# Shaping an antibody against a Halodesulfovibrio DUF190 protein

The target is a DUF190 domain-containing protein from Halodesulfovibrio: MHNLQGPTQRLSIYISEKDQFNGQSLYEVIIEQAKNSDLAGVSVFRGLYSYGRDKKIHSMGVLRISEDLPLLIQIIDTKENIQSFIPKLAQFAADALILQEDVTVILPASKSE

The starting antibody Fv has a heavy chain (HC) and a light chain (LC), each numbered sequentially: VH: QVQLLESGAVLARPGTSVKISCKASGFTSTNGKNHWVKQRPGQGLEWIGGNRRSDGETMYDPKFQGRVTITADTSTSTVFMELSSLRSEDTAVYYCARGTISDFEYWGQGTLVTVSS VL: DIQMTQSPSSLSASVGDRVTITCKASQDIRNHVSWYQQKPEKAPKSLIYYAALYGDGVPSRFSGSGSGTDYTLTISSLQPEDFATYYCLQDKETPYTFGGGTKVEIK

Structure prediction before any mutation:
Amino acid sequence: MHNLQGPTQRLSIYISEKDQFNGQSLYEVIIEQAKNSDLAGVSVFRGLYSYGRDKKIHSMGVLRISEDLPLLIQIIDTKENIQSFIPKLAQFAADALILQEDVTVILPASKSE
Amino acid sequence: QVQLLESGAVLARPGTSVKISCKASGFTSTNGKNHWVKQRPGQGLEWIGGNRRSDGETMYDPKFQGRVTITADTSTSTVFMELSSLRSEDTAVYYCARGTISDFEYWGQGTLVTVSS
Amino acid sequence: DIQMTQSPSSLSASVGDRVTITCKASQDIRNHVSWYQQKPEKAPKSLIYYAALYGDGVPSRFSGSGSGTDYTLTISSLQPEDFATYYCLQDKETPYTFGGGTKVEIK
């Protein structure tokens, strides 16, 4: 974790594993764009099941085979970096549920290099 | 209003060095990379190298490795490119670039470097 | 190194025409391509990044498309102010490389 000093936010992005942008999986697009924006880090979590606006259940199922698995992507960075990323995210993930939260980072402190 | 302001034109002799600057103003975020791009008269664009602002890591095109050094002064939001052992083919306009949503979003006005004997 | 082959090197078109410019990468660049407009004696201006995302303030007549190795910049209705040279750039891996440019003349 680099330079998480000052006001910090957590960005939470709810998508499905099969969501796409321009021929590429949306979760890969989000990870690559976050890395290209030099964000401190990205965590991706697979959900057991979910539903959203379409009221369709998204699930891993008993065999761990599903047409559309739910994903939660979390990014923690300074407020300034999160706010600069949101307009980009809105272009390629406009249908995703996206939340921001103010957070306080307790540990670890940034290390000088 | 974001701006990248480069230092003025330089007339240099072969075998010497030049150091040009790019001062950033109006940017609120600190993440991302700075880049330098060369354009010879009447020719296309050529990437030279860059630096990541978060940790100062540099990257260079191998064609310039050993002759180019990119440095930064974070207190003045200024990045520098030094090119040594100048040759006539180094006569070009040198642009800096950076941004918020992409690294090549904003460009400096360009610095003309002329190398002549 | 990834080579970017841009075509055509120049073209002439009338106001209102649809113009397409292509870049072909020597290997898959996974949408890591951007497009720039440069007018004489001016710095490049960002148009498109990540194959299809818009830069700030870019008119909607500009669009990017493609995938894999083949990418296209389209101007849906050419305007007089679109006279310029256009460049693609891959930023998939270093060294980053530009296409050779396409000069668009309005006639």

All structures and binding outcomes here are computed predictions, not measurements.

## Mutant 1

Problem: HC p.Thr28Ile changes a CDR-H1 residue that grazes target Glu80. LC p.Tyr50Gln replaces a CDR-L2 tyrosine that hydrogen-bonds to target Gln24 and Glu32 and rests against Val29 and Gln33. Should you prioritize this mutant?

Solution: No, predicted binding falls far below the start, with no reliable pose. Losing the well-connected ring is a plausible cause, though neither change is tested alone.

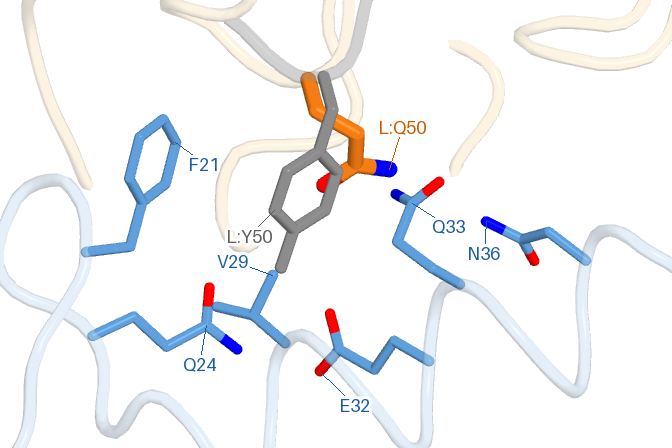
LC p.Tyr50Gln near target Gln24, Val29, Glu32 and Gln33, with the old side chain gray, the new one orange and target residues blue. Each close-up shows one of several predicted models, with close polar atoms joined by dashes; the description keeps to bonds found in a majority of the models.

## Mutant 2

Problem: HC Lys33, in CDR-H1, brushes target Asn36. HC Ile101, in CDR-H3, lies against target Lys88 and bonds to it through its backbone. How is predicted binding affected by HC p.Lys33Arg with HC p.Ile101Thr?

Solution: Positively, making this the running best. HC Arg33 hydrogen-bonds to the target's Asn36 backbone, while HC Thr101 still touches Lys88 without the backbone bond. Arginine's extra donors and threonine's small polar side chain may both suit this polar patch.

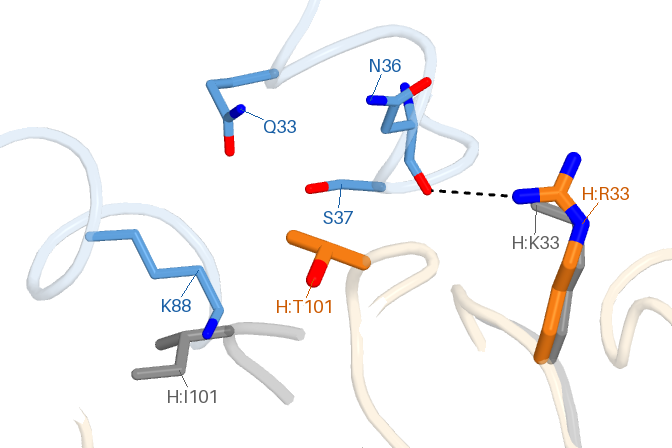
HC p.Ile101Thr and p.Lys33Arg near target Asn36, Ser37 and Lys88.

## Mutant 3

Problem: In CDR-H1, HC Thr30 and Asn31 hydrogen-bond to target Asn81; the latter also bonds to target Ser37 and Ser84. LC Ala52, in CDR-L2, skims target Phe21 and Asn22. Is HC p.Thr30Gly, HC p.Asn31Tyr plus LC p.Ala52Thr predicted to bind less well than the running best?

Solution: Yes, far less well, and no dependable pose emerges. Glycine has no hydroxyl and tyrosine is much bulkier than asparagine, so the hydrogen-bond network may be disrupted.

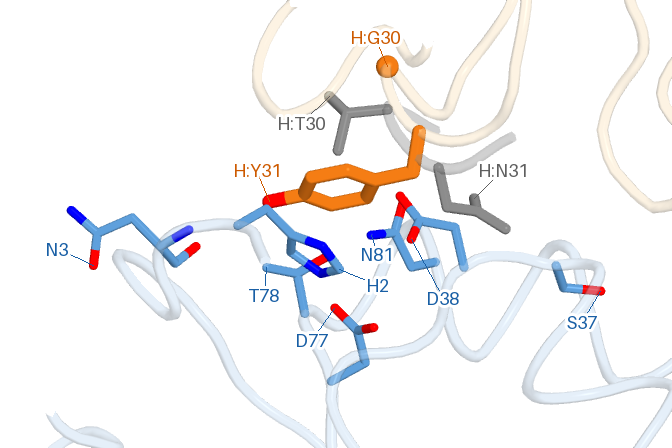
HC p.Asn31Tyr and p.Thr30Gly, overlaid on the earlier pose, near target Ser37, Asp38 and Asn81.

## Mutant 4

Problem: In CDR-H1, HC Thr28 grazes target Glu80, and HC Ser29 sits against Glu80 and Asn81. Are HC p.Thr28Phe and p.Ser29Phe likely to hurt the interaction?

Solution: Yes, the prediction worsens. HC Phe28 still only grazes target Glu80, and HC Phe29 meets Glu80 and Ser84. These polar helix residues probably offer aromatic rings little reward.

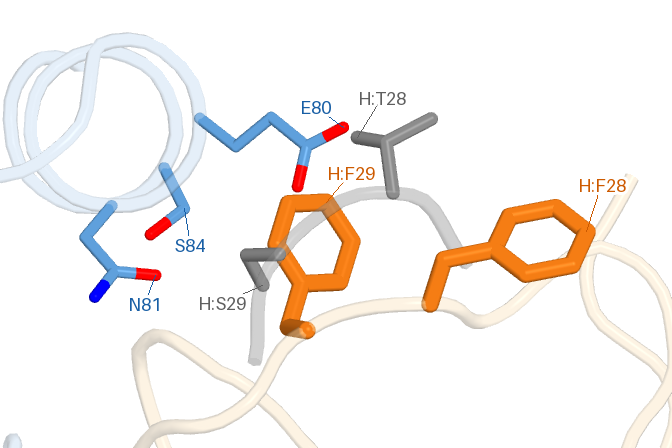
HC p.Ser29Phe and p.Thr28Phe near target Glu80, Asn81 and Ser84.

## Mutant 5

Problem: HC Ser29 contacts target Glu80 and Asn81, while HC Ser54, in CDR-H2, hydrogen-bonds to target Asp38. Suppose HC p.Ser29Gly and p.Ser54Thr were present. Would predicted binding be poorer?

Solution: No, better, and both join the running best. HC Gly29 hardly meets the target, and HC Thr54 trades target Asp38 for His2. HC Arg33 exchanges its bond to target Asn36 for a salt bridge with Asp38, which may explain the gain.

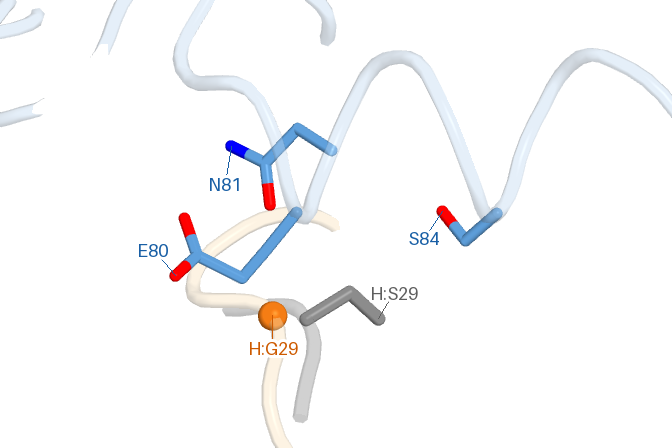
HC p.Ser29Gly near target Glu80, Asn81 and Ser84.

## Mutant 6

Problem: HC Thr30 hydrogen-bonds to target Asn81, and framework residue LC Tyr49 lightly touches target Gln33, Lys88 and Gln91. What is the predicted consequence of HC p.Thr30Asn with LC p.Tyr49Phe?

Solution: Reduced binding. HC Asn30 keeps the bonds and LC Phe49 settles against target Lys88, so the local contacts do not explain the decline. Elsewhere, HC Thr100 leaves target Asn36 and Ser37.

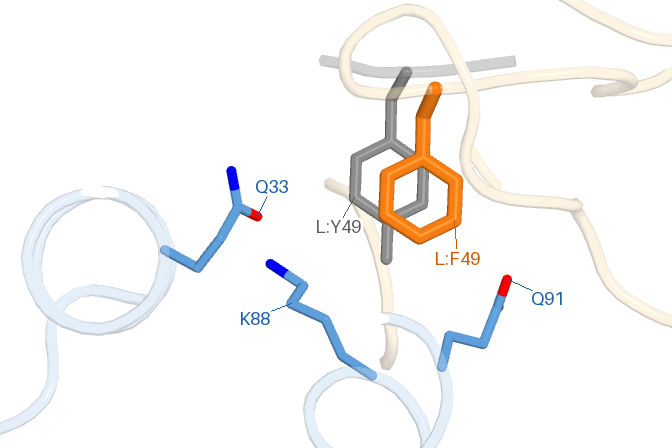
LC p.Tyr49Phe near target Gln33, Lys88 and Gln91.

## Mutant 7

Problem: HC Arg52, in CDR-H2, leans on target Asp38. LC Tyr49 makes only glancing contacts, while LC Tyr50 bonds to target Gln24 and touches Glu32 and Gln33. Should you prioritize HC p.Arg52His with LC p.Tyr49Phe and p.Tyr50Phe?

Solution: No, predicted binding falls. HC His52 hydrogen-bonds to target Asp38, LC Phe49 meets Lys88, and LC Phe50 meets Val29 and Gln33 without bonding to Gln24. Removing a positive charge beside the target's aspartate may contribute.

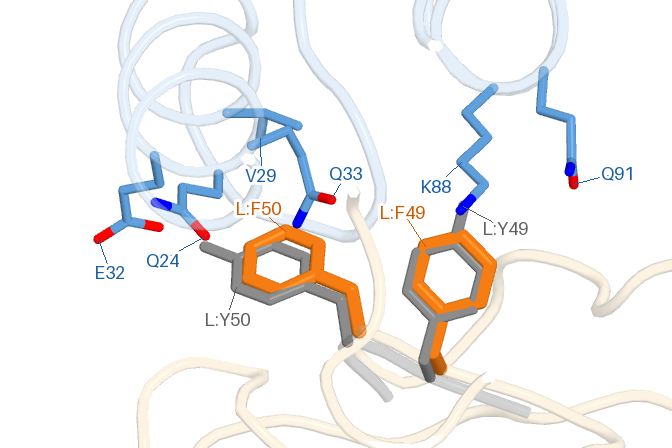
LC p.Tyr50Phe and p.Tyr49Phe near target Val29, Gln33 and Lys88.

## Mutant 8

Problem: HC Thr28 brushes target Glu80, and HC Thr100, in CDR-H3, nestles against target Asn36 and Ser37. How do HC p.Thr28Ala and p.Thr100Gln affect predicted binding?

Solution: Very negatively. HC Ala28 makes no lasting contact, HC Gln100 only skims target Ser84, and HC Gly32 loses its backbone bond with target Ser37. Glutamine may be too long for threonine's place.

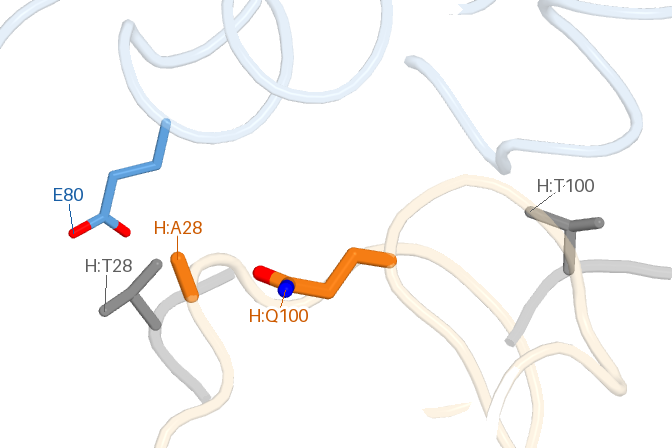
HC p.Thr100Gln and p.Thr28Ala, with target Glu80 drawn.

## Mutant 9

Problem: HC Asn31 bonds to the target's Ser37 backbone and touches Leu39 and Asn81. HC Glu105, in CDR-H3, forms a salt bridge with target Lys88. Is HC p.Asn31Lys plus p.Glu105Phe predicted to bind less well than the running best?

Solution: Yes, much less well. HC Lys31 gains a salt bridge with target Asp77, but its neighbors lose their bonds to Asn81 and Ser37, and HC Phe105 has no steady partner. One new charge pair apparently cannot repay these losses.

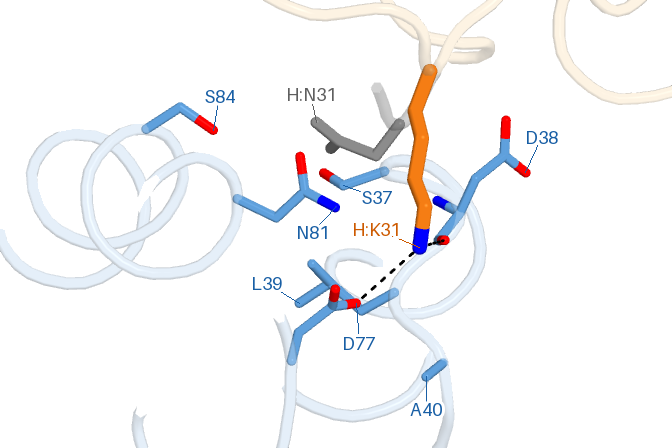
HC p.Asn31Lys near target Ser37, Asp38, Asp77 and Asn81.

## Mutant 10

Problem: HC Thr30 bonds to target Asn81. HC Gly32 and Thr101 pair backbone to backbone with target Ser37 and Asn36, respectively. Could you say whether HC p.Thr30Ile, p.Gly32Met and p.Thr101Tyr are likely to hurt?

Solution: Yes, they are predicted to hurt badly. None of these bonds survives: HC Ile30 rests on target Asn81 and Ser84, HC Met32 grazes Asn36 and Ser37, and HC Tyr101 lies against Lys88. Added bulk probably keeps the backbones apart.

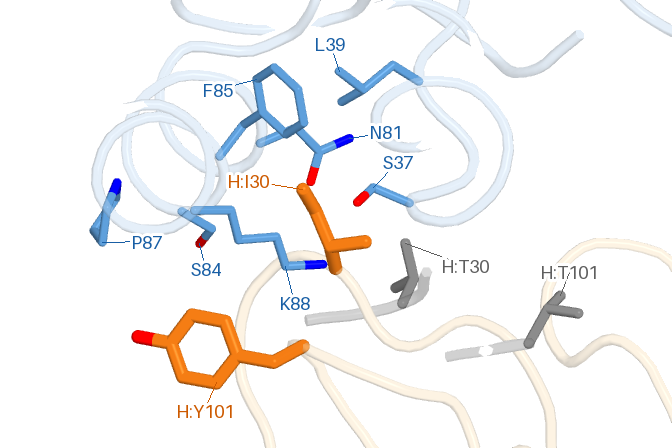
HC p.Thr30Ile and p.Thr101Tyr near target Asn81, Ser84 and Lys88.

## Mutant 11

Problem: LC Tyr49 skims target Gln33, Lys88 and Gln91; LC Tyr50 bonds to Gln24 and touches Glu32 and Gln33. Suppose LC p.Tyr49Phe and p.Tyr50Leu were present. Would predicted binding be poorer?

Solution: No, about as good as before, so the running best stands. LC Phe49 presses against target Lys88 and Gln91, and LC Leu50 reaches Phe21, Gln33 and Phe92. Hydrophobic contact seems to offset the lost hydrogen bond.

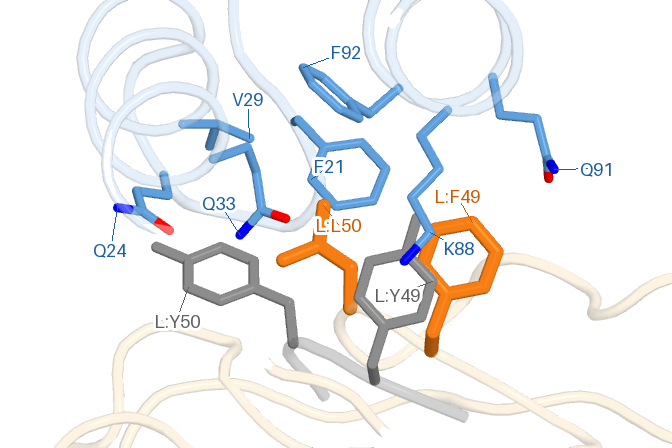
LC p.Tyr50Leu and p.Tyr49Phe near target Phe21, Lys88, Gln91 and Phe92.

## Mutant 12

Problem: HC Asp55, in CDR-H2, has no steady target contact. LC Leu53, in CDR-L2, sits among target Phe21, Gln33, Gln91 and Phe92. What is the predicted consequence of HC p.Asp55Glu with LC p.Leu53Tyr?

Solution: Greatly reduced binding, without a trustworthy pose. Tyrosine may be too large for the leucine's niche, although the changes are not separated.

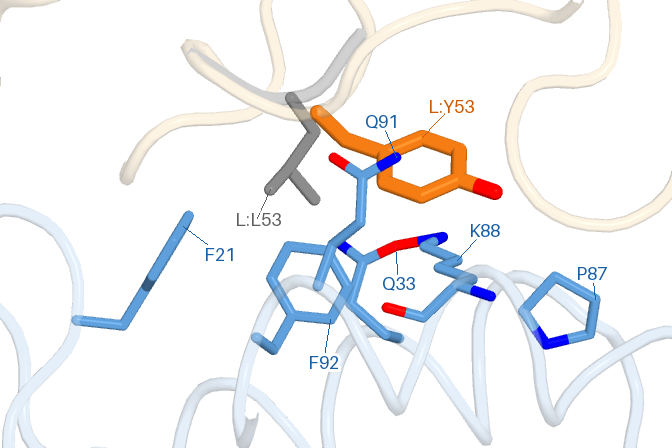
LC p.Leu53Tyr near target Phe21, Gln33, Gln91 and Phe92.

## Mutant 13

Problem: HC Glu105 pairs with target Lys88, and LC Tyr50 engages target Gln24, Glu32 and Gln33. Should you prioritize HC p.Glu105Leu with LC p.Tyr50Gln?

Solution: No, predicted binding drops sharply. HC Leu105 only brushes target Lys88, while LC Gln50 bonds to Gln33. The lost salt bridge and a polar amide near the target's phenylalanines are both suspects, echoing mutants 9 and 1.

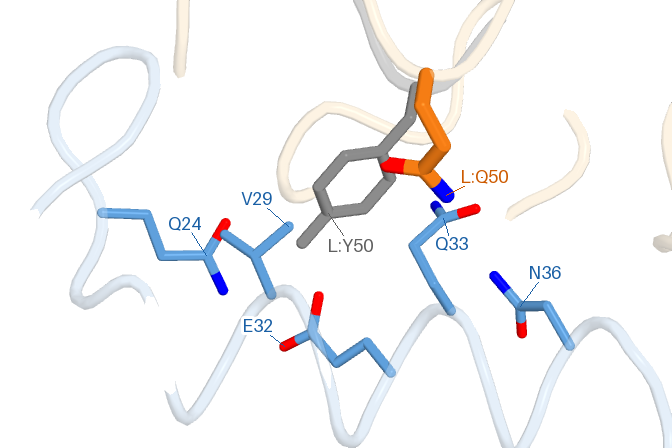
LC p.Tyr50Gln near target Gln24, Glu32 and Gln33.

## Mutant 14

Problem: HC Thr30 bonds to target Asn81, LC Tyr49 grazes Gln33, Lys88 and Gln91, and LC Tyr50 bonds to Gln24. How is predicted binding affected by HC p.Thr30Asn with LC p.Tyr49Phe and p.Tyr50Leu?

Solution: Positively, and all three enter the running best. HC Asn30 keeps the bonds to target Asn81, LC Phe49 meets Lys88 and Gln91, and LC Leu50 contacts Phe21, Gln33 and Phe92.

Adding LC Leu50 turns mutant 6's predicted loss into a gain, plausibly through hydrophobic contact. Adding HC Asn30 improves on mutant 11, though its own contacts do not show why. A change's value can depend on its companions.

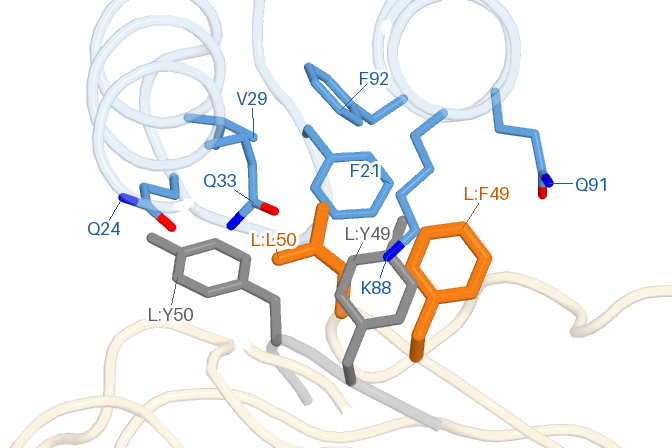
LC p.Tyr50Leu and p.Tyr49Phe near target Phe21, Gln33, Lys88 and Phe92.

## Mutant 15

Problem: HC Gly32 pairs with the target's Ser37 backbone. In CDR-H3, HC Thr101 touches target Asn36 and Ser37 and bonds to Lys88, while HC Ser102 bonds to Asn36. Is HC p.Gly32Tyr, p.Thr101Leu plus p.Ser102Arg predicted to bind less well than the running best?

Solution: Yes, far less well. HC Tyr32 loses steady contact, HC Leu101 shifts to target Pro87 and Lys88, and HC Arg102 merely skims Gln91. Larger side chains probably cannot fit around target Asn36 and Ser37.

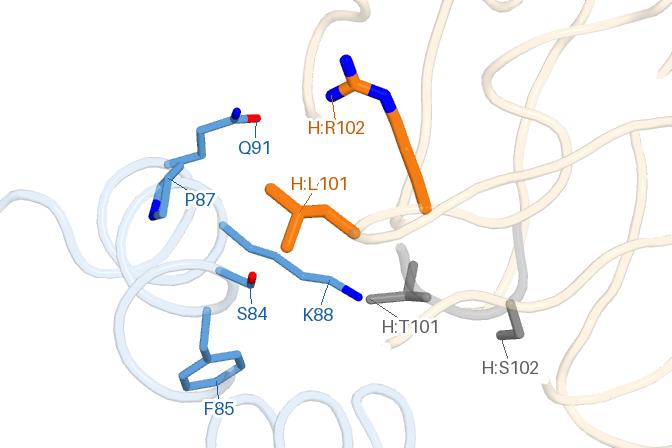
HC p.Thr101Leu and p.Ser102Arg near target Pro87, Lys88 and Gln91.

## Mutant 16

Problem: HC Thr54 touches target His2, and HC Thr101 contacts target Asn36, Ser37 and Lys88. Are HC p.Thr54Ser and p.Thr101Val likely to hurt?

Solution: Yes, predicted binding declines. HC Ser54 regains its bond to target Asp38, but HC Val101 holds only Lys88, and HC Ser102 loses its bond to Asn36. Valine matches threonine's shape, hinting that the hydroxyl matters, though the other change may contribute.

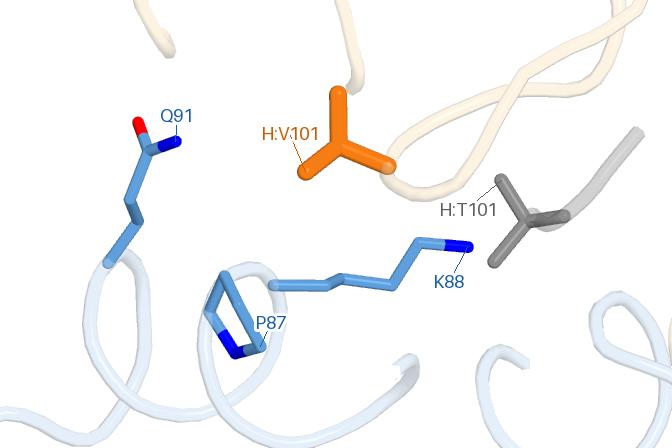
HC p.Thr101Val near target Pro87, Lys88 and Gln91.

## Mutant 17

Problem: HC Thr101 hydrogen-bonds to target Lys88, and LC Tyr54, in CDR-L2, bonds through its backbone to target Gln91. Suppose HC p.Thr101Arg and LC p.Tyr54Pro were present. Would predicted binding be poorer?

Solution: Yes, poorer. LC Pro54 preserves the backbone bond. HC Arg101 lies against target Lys88, which loses its salt bridge with HC Asp103, so neighboring positive charges may be the trouble.

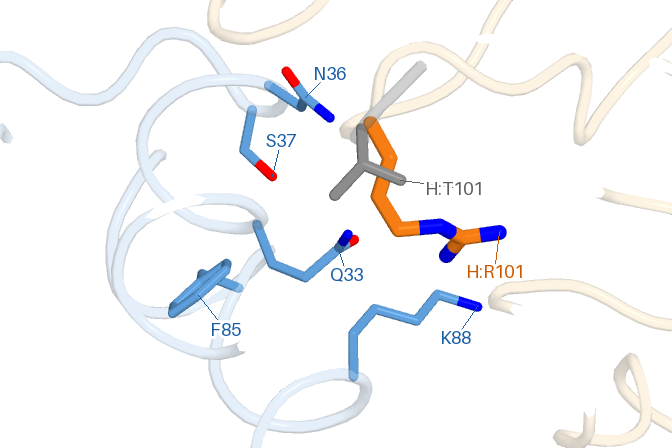
HC p.Thr101Arg near target Asn36, Ser37 and Lys88.

## The overall best design

Mutant 14 is the overall best, with a confidently modelled interface and far better predicted binding than the start. It carries HC p.Ser29Gly, p.Thr30Asn, p.Lys33Arg, p.Ser54Thr and p.Thr101 from the change p.Ile101Thr, together with LC p.Tyr49Phe and p.Tyr50Leu.

Its sequence is: VH: QVQLLESGAVLARPGTSVKISCKASGFTGNNGRNHWVKQRPGQGLEWIGGNRRTDGETMYDPKFQGRVTITADTSTSTVFMELSSLRSEDTAVYYCARGTTSDFEYWGQGTLVTVSS VL: DIQMTQSPSSLSASVGDRVTITCKASQDIRNHVSWYQQKPEKAPKSLIFLAALYGDGVPSRFSGSGSGTDYTLTISSLQPEDFATYYCLQDKETPYTFGGGTKVEIK

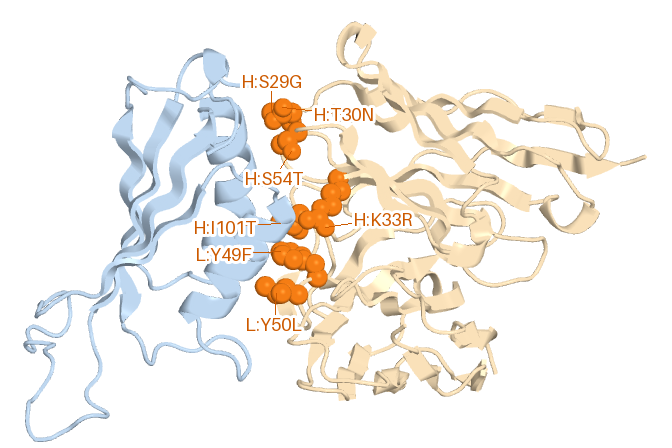
The final complex, with the target pale blue, the binder pale orange and side chains that differ from the start as orange spheres.

## What this target wants

The predictions favor compact, hydrogen-bonding HC loops against target Asn36, Ser37, Asn81 and Ser84: Asn30, Asn31 and Gly32 in CDR-H1, and Thr100, Thr101 and Ser102 in CDR-H3. They also favor complementary charges, with HC Arg33 and Arg52 beside target Asp38, HC Asp103 and Glu105 at target Lys88, and LC Arg30 at target Glu28 and Glu32.

Hydrophobic side chains are favored at LC Leu50 and Leu53, against target Phe21 and Phe92, with LC Phe49 alongside on Lys88 and Gln91. LC Asn31 and His32 supply hydrogen bonds to target Asn22, Gln24, Glu32 and Asn36.

The predictions discourage bulky side chains at HC 28–32 and 100–102, removing the acid at HC 105, glutamine at LC 50 and tyrosine at LC 53. Since every mutant combines changes, these preferences remain inferences.